The starting design is a 94-residue minibinder set against an N-acetyltransferase from Bacteroidota. All structures and binding effects described here are predicted by computation, and none is measured in a laboratory.

Target sequence: MQFEELHTDRLILRKLTPEAYDYIFSTMDDAEIMELFGLSIEEQLEKEKNKYINGMTTFSITFANFLLIDRETGKTIGGCGYHTWVPLHRRAEIGYDLKHEEYKRKGLMTEAVAAVLDYGFKRMGLHRVEAIAADYNEPSIRIINKFGFTFEGTLRGHYNVEGVMEDSVMYSLLEHEYKKL

Starting design: MFDVEITEEQKKEAIKVVKEKIEKMKDHPNAGAWFQSLYADQPDDPELKIKHLEVLLDFAKKSGRKEKLDIGGEKVSFEDQIKAIEDQLKILKK

The predicted pose of the binder on its target:
Amino acid sequence: MQFEELHTDRLILRKLTPEAYDYIFSTMDDAEIMELFGLSIEEQLEKEKNKYINGMTTFSITFANFLLIDRETGKTIGGCGYHTWVPLHRRAEIGYDLKHEEYKRKGLMTEAVAAVLDYGFKRMGLHRVEAIAADYNEPSIRIINKFGFTFEGTLRGHYNVEGVMEDSVMYSLLEHEYKKL
Amino acid sequence: MFDVEITEEQKKEAIKVVKEKIEKMKDHPNAGAWFQSLYADQPDDPELKIKHLEVLLDFAKKSGRKEKLDIGGEKVSFEDQIKAIEDQLKILKK
Repeated sequence: MQFEELHTDRLILRKLTPEAYDYIFSTMDDAEIMELFGLSIEEQLEKEKNKYINGMTTFSITFANFLLIDRETGKTIGGCGYHTWVPLHRRAEIGYDLKHEEYKRKGLMTEAVAAVLDYGFKRMGLHRVEAIAADYNEPSIRIINKFGFTFEGTLRGHYNVEGVMEDSVMYSLLEHEYKKL
Repeated sequence: MFDVEITEEQKKEAIKVVKEKIEKMKDHPNAGAWFQSLYADQPDDPELKIKHLEVLLDFAKKSGRKEKLDIGGEKVSFEDQIKAIEDQLKILKK
């Protein structure tokens, strides 16, 4: 099987479709799966297996999730994609994460987010992309602001983080705003 | 030439691939996820995009499927997905 991939200067963005998961879990052993997903502990592997076993149609799961692969090393260094996709309302929430500090502050996530935004607006037919971050997550908020997202408000007491109720900030980007960039 | 237009044969082959994927997925336990994945994987070429969506719409309408996807605690019906595709086609065909 060939994976669907987006390409940037420094990254390969590998799309994790249901077909891709079927291939991965039917043909690869645990070590190969852990390397492909960039996993370091067995608990992370069990999480991916549970996603697959539960049908991946569990419903807050995105169908446009991309592994970020460093082109020079071939290593998976993070993820970027959409979740909470609601086709009727043409909206989804973008999420992203880099696994290691050594890849941060080099514009890699900006490069990935640019490709994934383009995919969402052009391929998924999105009208609205949402971004939600903890109010102290400055790196994430800097990326959000770089793409011209509009601040919509603070979601007070949004998450329980180890017994502390934390706020989140909500941002959005509309299709016509993206096309002006 | 750097900019090669998609030929009619290439468009036919692309649509054949979509129909083959639909045939593979229709009895699959994860058919809903496969459908959403195909819907998210629209081609860039405007004419091919319309054909791609029309194939998905035809399958969705003829399938009679009633399952709902749980999206952030909301159940999204197959009828909602049909409506989403119809609305997108209306925009594309303006």

The binder's second helix lies across the target, with Trp34 and Ser37 against the target's Pro18, and Gln36, Tyr39 and Ala40 against its Trp85. In the loop that follows, Asp41 and Gln42 engage the target's Arg123. The binder's Ile71 also meets the target's Trp85, while Lys83 and Ala84, in the fourth helix, rest on the target's Leu88 and Pro87. Each trial modifies the parent sequence, meaning the best design so far, and is compared with it.

In trial 1, the K24R/D41W variant, the predicted interaction with the target is weakened. In the parent, Lys24 forms a salt bridge with the target's Glu19, and Asp41 forms one with its Arg123, despite lying near the like-charged Glu4. The variant cannot be placed reliably. Arginine keeps its predecessor's charge whereas tryptophan does not, making D41W the likelier, though unproven, cause.

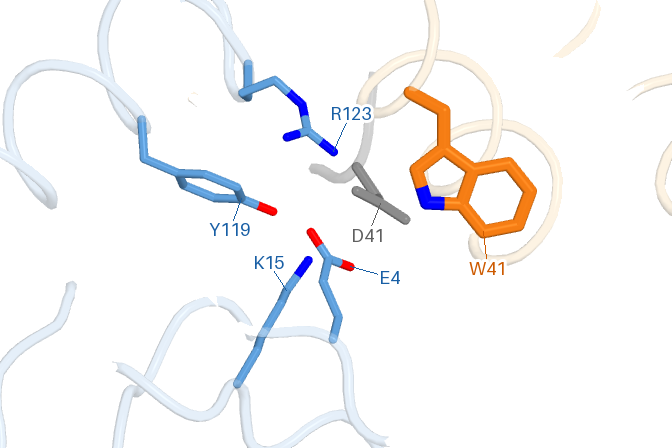
D41W laid onto the parent's pose near the target's Glu4, Lys15, Tyr119 and Arg123, with the old side chain gray, the new one orange and target residues blue. The close-ups each come from a single predicted structure, whose polar contacts are dashed; the text goes by what most predictions agree on, which may be fewer bonds.

In trial 2, W34A is predicted to weaken binding. Trp34 covers the target's Pro18 and Glu19, and with alanine no dependable binding mode emerges. A methyl group probably cannot replace an aromatic ring lying against proline.

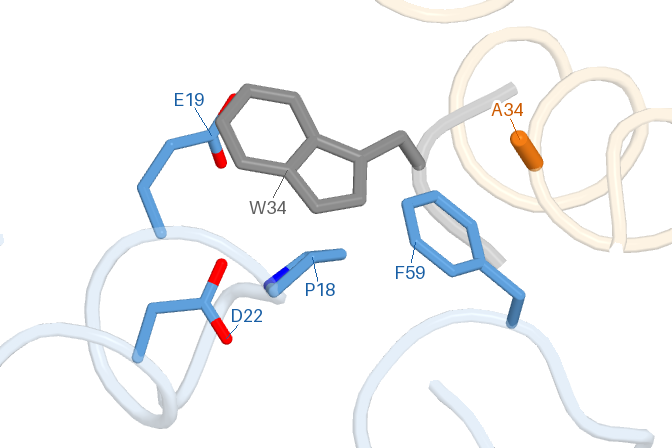
W34A beside the target's Pro18, Glu19 and Asp22.

When introduced in trial 3, N30L/G72H impairs modelled binding. Asn30 hydrogen-bonds to the backbone of the target's Gly55, which a leucine side chain cannot do. Gly72 only grazes the target's Phe59 and Ser60, but histidine could strain its loop. The variant's placement is uncertain, and either substitution may be responsible.

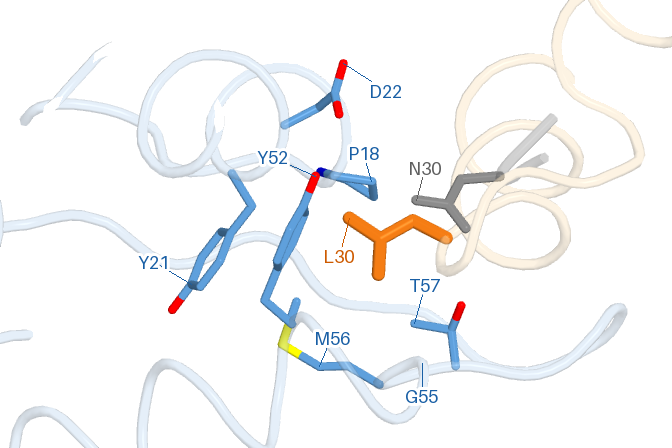
N30L near the target's Gly55, Met56 and Thr57.

What K21R does to predicted binding in trial 4 is essentially nothing. Lys21, in the first helix, hardly reaches the target's Glu19, whereas arginine forms a salt bridge with it. Meanwhile the binder's Gln36 loses contact with the target's Phe63, possibly offsetting the gain. Lys21 stays.

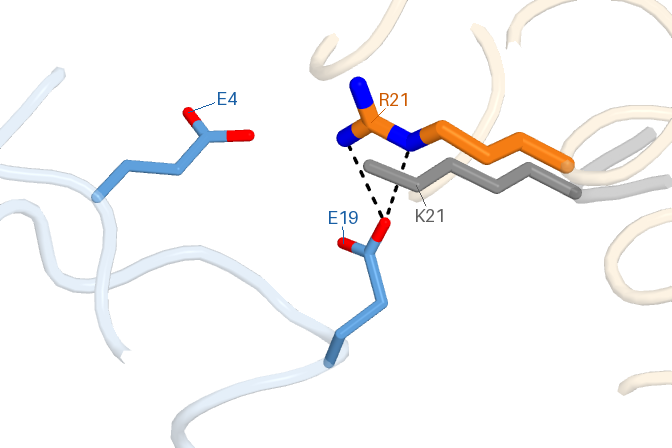
K21R with the target's Glu4 and Glu19.

In trial 5, the Q36Y/D41I variant has a weaker computed interaction. Tyrosine adds bulk where Gln36 meets the target's Phe63 and Trp85, and isoleucine removes the charge that pairs with its Arg123. No convincing complex results. Both hydrophobic replacements of Asp41 fare poorly, although each has a companion substitution.

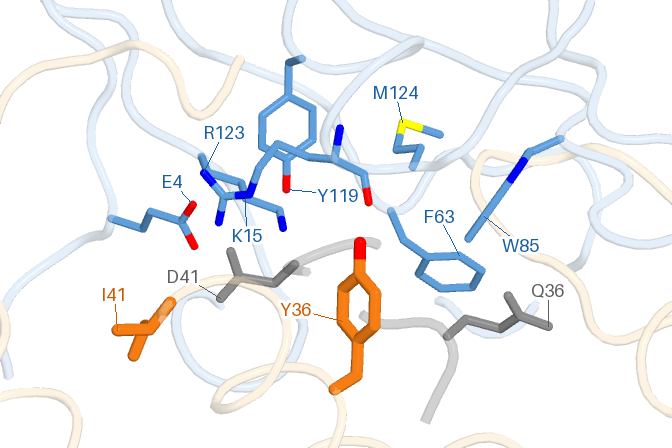
Q36Y/D41I laid onto the parent's pose near the target's Phe63, Trp85 and Arg123.

In trial 6, K83R improves predicted binding. Lysine and arginine both lie against the target's Leu88, so the contacts do not explain the gain, though arginine's broad, flat end may cover the leucine better. K83R enters the parent sequence.

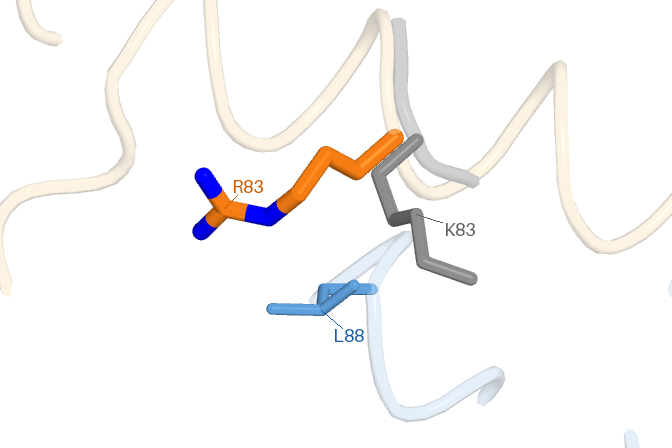
K83R against the target's Leu88.

Introduced in trial 7, Q42M/D70Y is expected to impair binding. Gln42 leans on the target's Arg123 and hydrogen-bonds to it through the main chain, while Asp70, in the first strand, only skims its Thr57, Thr58 and Ile61. The variant has no well-defined pose. Methionine retains the main-chain groups, so the contacts offer no clear cause.

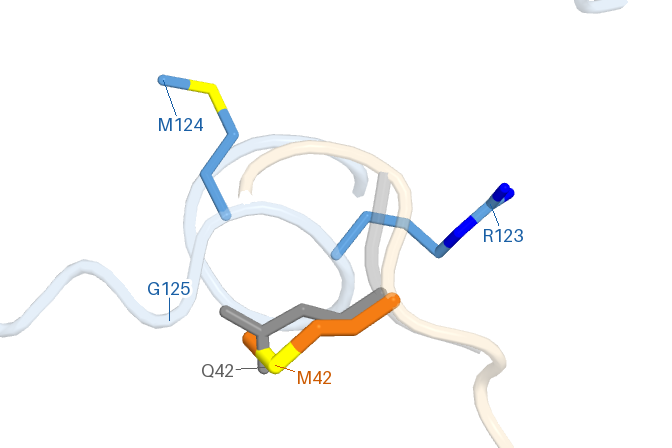
Q42M beside the target's Arg123, Met124 and Gly125.

The effect of D44E/I71F in trial 8 is to improve modelled binding. The longer Glu44 settles against the target's Lys122 and Arg123, which Asp44 scarcely reaches, although it also approaches the like-charged Asp118. At loop position 71, phenylalanine exchanges isoleucine's contacts with the target's Thr84 and Trp85 for one with Phe63. The binder's Gln42 also gains a hydrogen bond to the target's Arg123 backbone. Both substitutions are carried forward, their contributions unresolved.

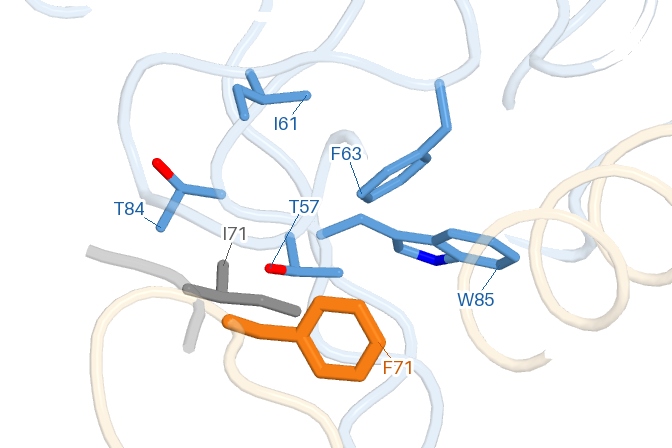
I71F among the target's Phe63, Thr84 and Trp85.

In trial 9, the E44D/K49Y variant, the predicted interaction is greatly weakened. The substitutions shorten the side chain lying on the target's Lys122 and Arg123 and remove the third-helix lysine that hydrogen-bonds to the Lys122 backbone. No reliable pose remains. Earlier parents tolerate Asp44, so suspicion falls mainly on K49Y.

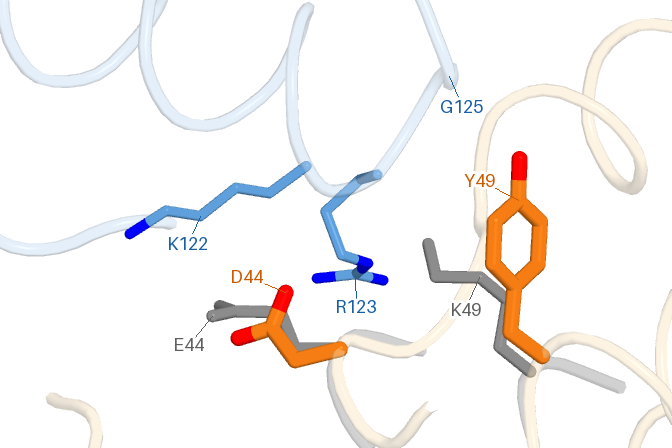
E44D/K49Y near the target's Lys122, Arg123 and Gly125.

In trial 10, Y39F/F71R has no appreciable effect on computed binding. Phe39 lies on the target's Trp85 and Pro87 just as tyrosine does. Arg71 gives up the contact with the target's Phe63 without finding a lasting partner, so that ring contact appears dispensable here. Neither substitution is kept.

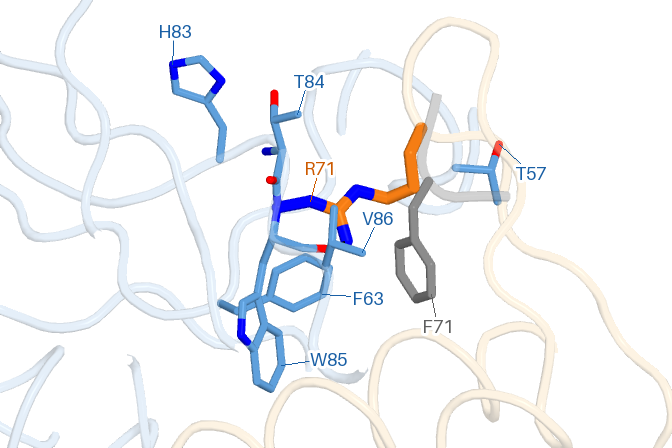
F71R near the target's Phe63, Thr84 and Trp85.

Introduced alone in trial 11, Y39F leaves predicted binding about the same. The ring still meets the target's Trp85 and Pro87, suggesting that the hydroxyl adds little. As in trial 10, the binder's Gln42 loses its added hydrogen bond to the target's Arg123. Tyr39 stays.

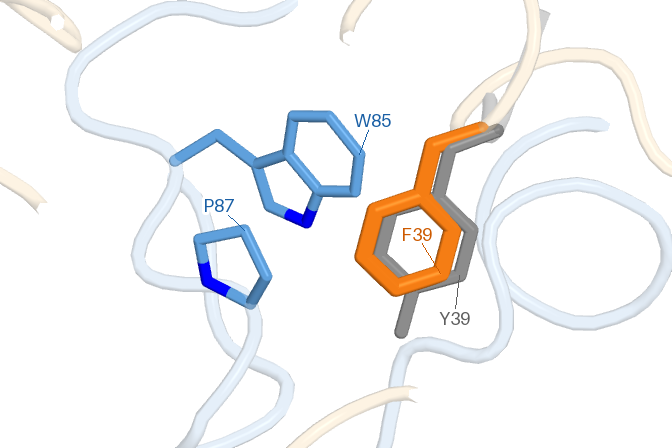
Y39F against the target's Trp85 and Pro87.

What A33V/W34Y does to modelled binding in trial 12 is improve it. Valine reaches the target's Pro18 and Met56, which alanine only brushes. Tyr34 preserves aromatic cover of the target's Pro18 and Glu19, touches Met56 and hydrogen-bonds to Asp22. The binder's Lys24 and His28 lose their polar links to the target's Glu19 and Asp22, and Gln42 loses a hydrogen bond. Closer packing and the new hydroxyl plausibly outweigh these losses, and the pair joins the parent sequence.

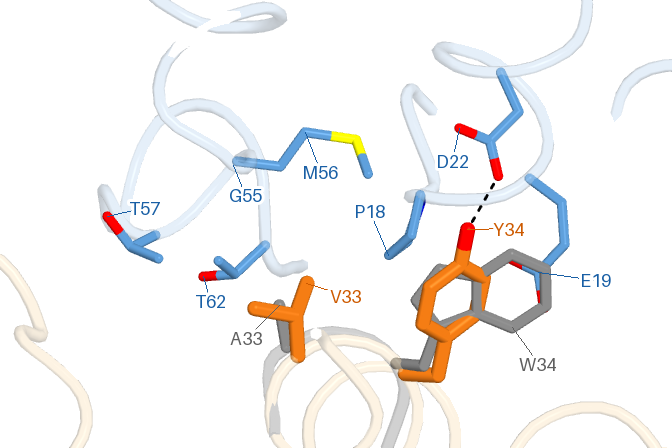
A33V/W34Y with the target's Pro18, Glu19, Asp22 and Met56.

In trial 13, the F71A/D87G variant, the computed interaction is weakened. In this parent, Phe71 contacts the target's Phe63 and Trp85 and makes a backbone hydrogen bond with Thr84, whereas Ala71 merely grazes Thr57. Gly87 loses aspartate's marginal contact with the target's Leu88 and may loosen the fourth helix, although that helix gains contacts through Asp80 and Gln81. Since arginine was tolerated at 71, any cost of alanine may reflect lost bulk more than lost aromaticity.

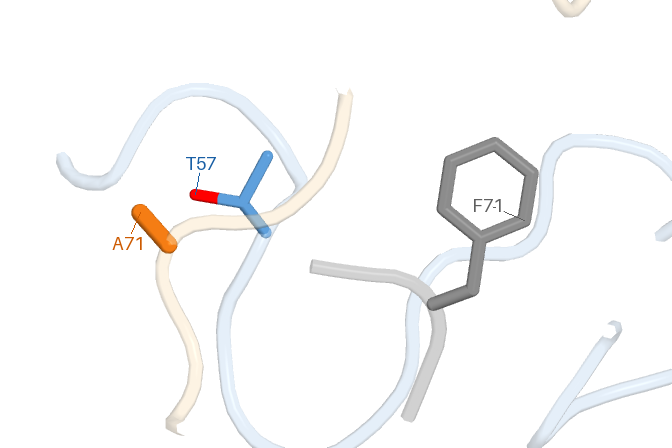
F71A near the target's Thr57, with the old binder laid onto the new pose.

In trial 14, Q36E/R83P weakens predicted binding. Glu36 sits closer to the target's Trp85 than glutamine does, but Pro83 nearly lets go of its Leu88. The binder's Glu74 and Val76 also leave the target's Val86 and Pro87, and new contacts elsewhere do not appear to compensate. Proline may distort the fourth helix, though the added charge at 36 could also contribute.

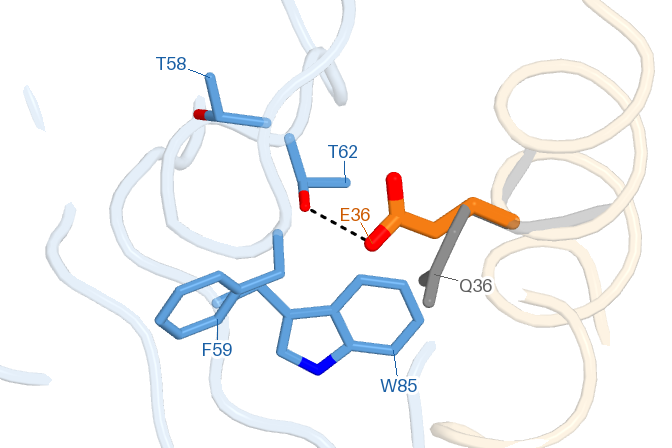
Q36E near the target's Phe59, Thr62 and Trp85.

When introduced in trial 15, Q42L impairs modelled binding. Leucine keeps the main-chain hydrogen bonds to the target's Arg123 but no longer packs against it. The binder's Lys49 also loses its hydrogen bond to the target's Lys122, suggesting that this edge of the interface loosens.

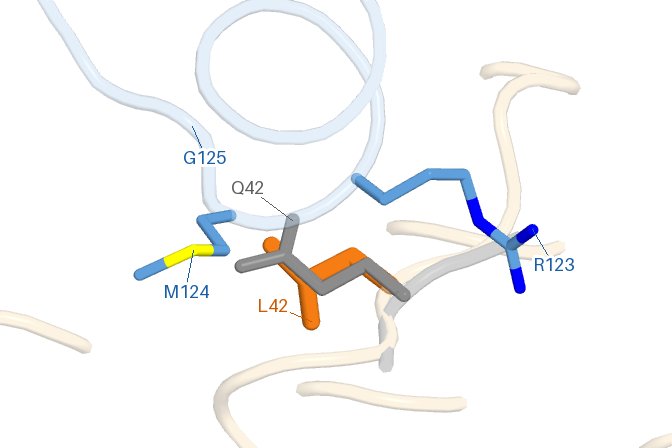
Q42L beside the target's Arg123, Met124 and Gly125.

The effect of S37Y/E44Y in trial 16 is to reduce predicted binding sharply. Ser37 sits against the target's Pro18, where tyrosine may not fit, and Tyr44 removes the acid next to its Lys122 and Arg123. The variant finds no trustworthy placement, so crowding and lost charge cannot be told apart.

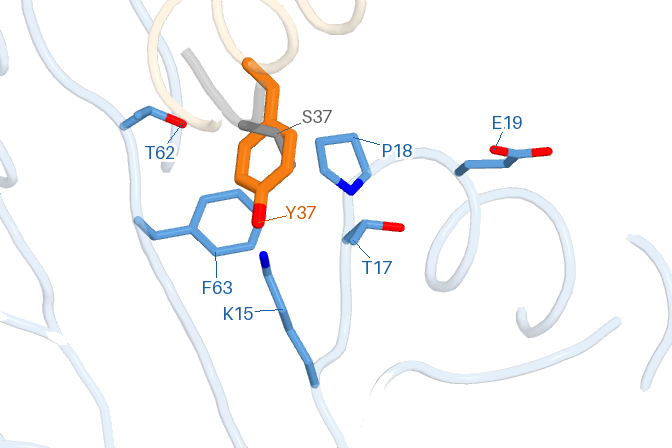
S37Y near the target's Pro18, Thr62 and Phe63.

In trial 17, the Q42L/Q81L variant, the predicted interaction is strengthened. Gln81 has no persistent target contact, whereas Leu81 rests on the target's Pro87, a suitably nonpolar partner. Leu42 now keeps both the packing and the main-chain bonds with the target's Arg123. The binder's Ser37 gains contact with the target's Phe63, and Gly72 and Glu74 with its Thr84. Because Q42L alone was unfavorable in this same parent, Q81L appears to supply the gain, by itself or by helping Leu42 fit. Both are kept.

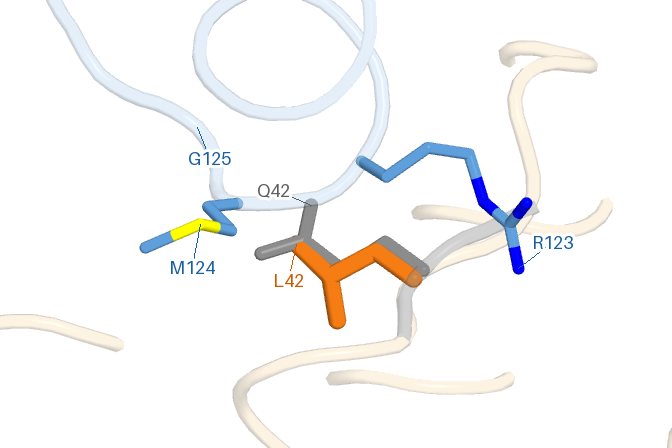
Q42L with the target's Arg123, Met124 and Gly125.

This variant is the best design overall. It carries A33V/W34Y/Q42L/D44E/I71F/Q81L/K83R, has a confidently modelled interface and is predicted to bind far better than the starting design.

Final design: MFDVEITEEQKKEAIKVVKEKIEKMKDHPNAGVYFQSLYADLPEDPELKIKHLEVLLDFAKKSGRKEKLDFGGEKVSFEDLIRAIEDQLKILKK

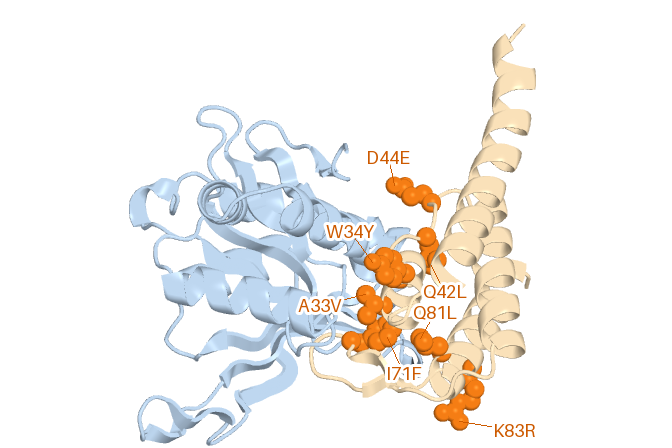
The final complex, with the target pale blue, the binder pale orange and side chains that differ from the start as orange spheres.

Around the target's Pro18, Asp22 and Met56, the predictions favor an aromatic residue at binder position 34, with the best result from tyrosine alongside Val33, and a small residue retained at 37. Along the target's Trp85, Pro87 and Leu88, they favor either tyrosine or phenylalanine at 39, a sizeable side chain at 71, leucine at 81 and arginine at 83. Near the target's Lys122 and Arg123, they favor keeping acids at 41 and 44, lysine at 49 and the main-chain hydrogen bonds of 42, where leucine is favored only together with Leu81.

The clearest substitutions to avoid are alanine at 34 and leucine alone at 42. On the less certain evidence of paired substitutions, the predictions also disfavor hydrophobic replacements at 30 and 41, tyrosine at 37, 44 or 49, alanine at 71, and proline or glycine within the fourth helix.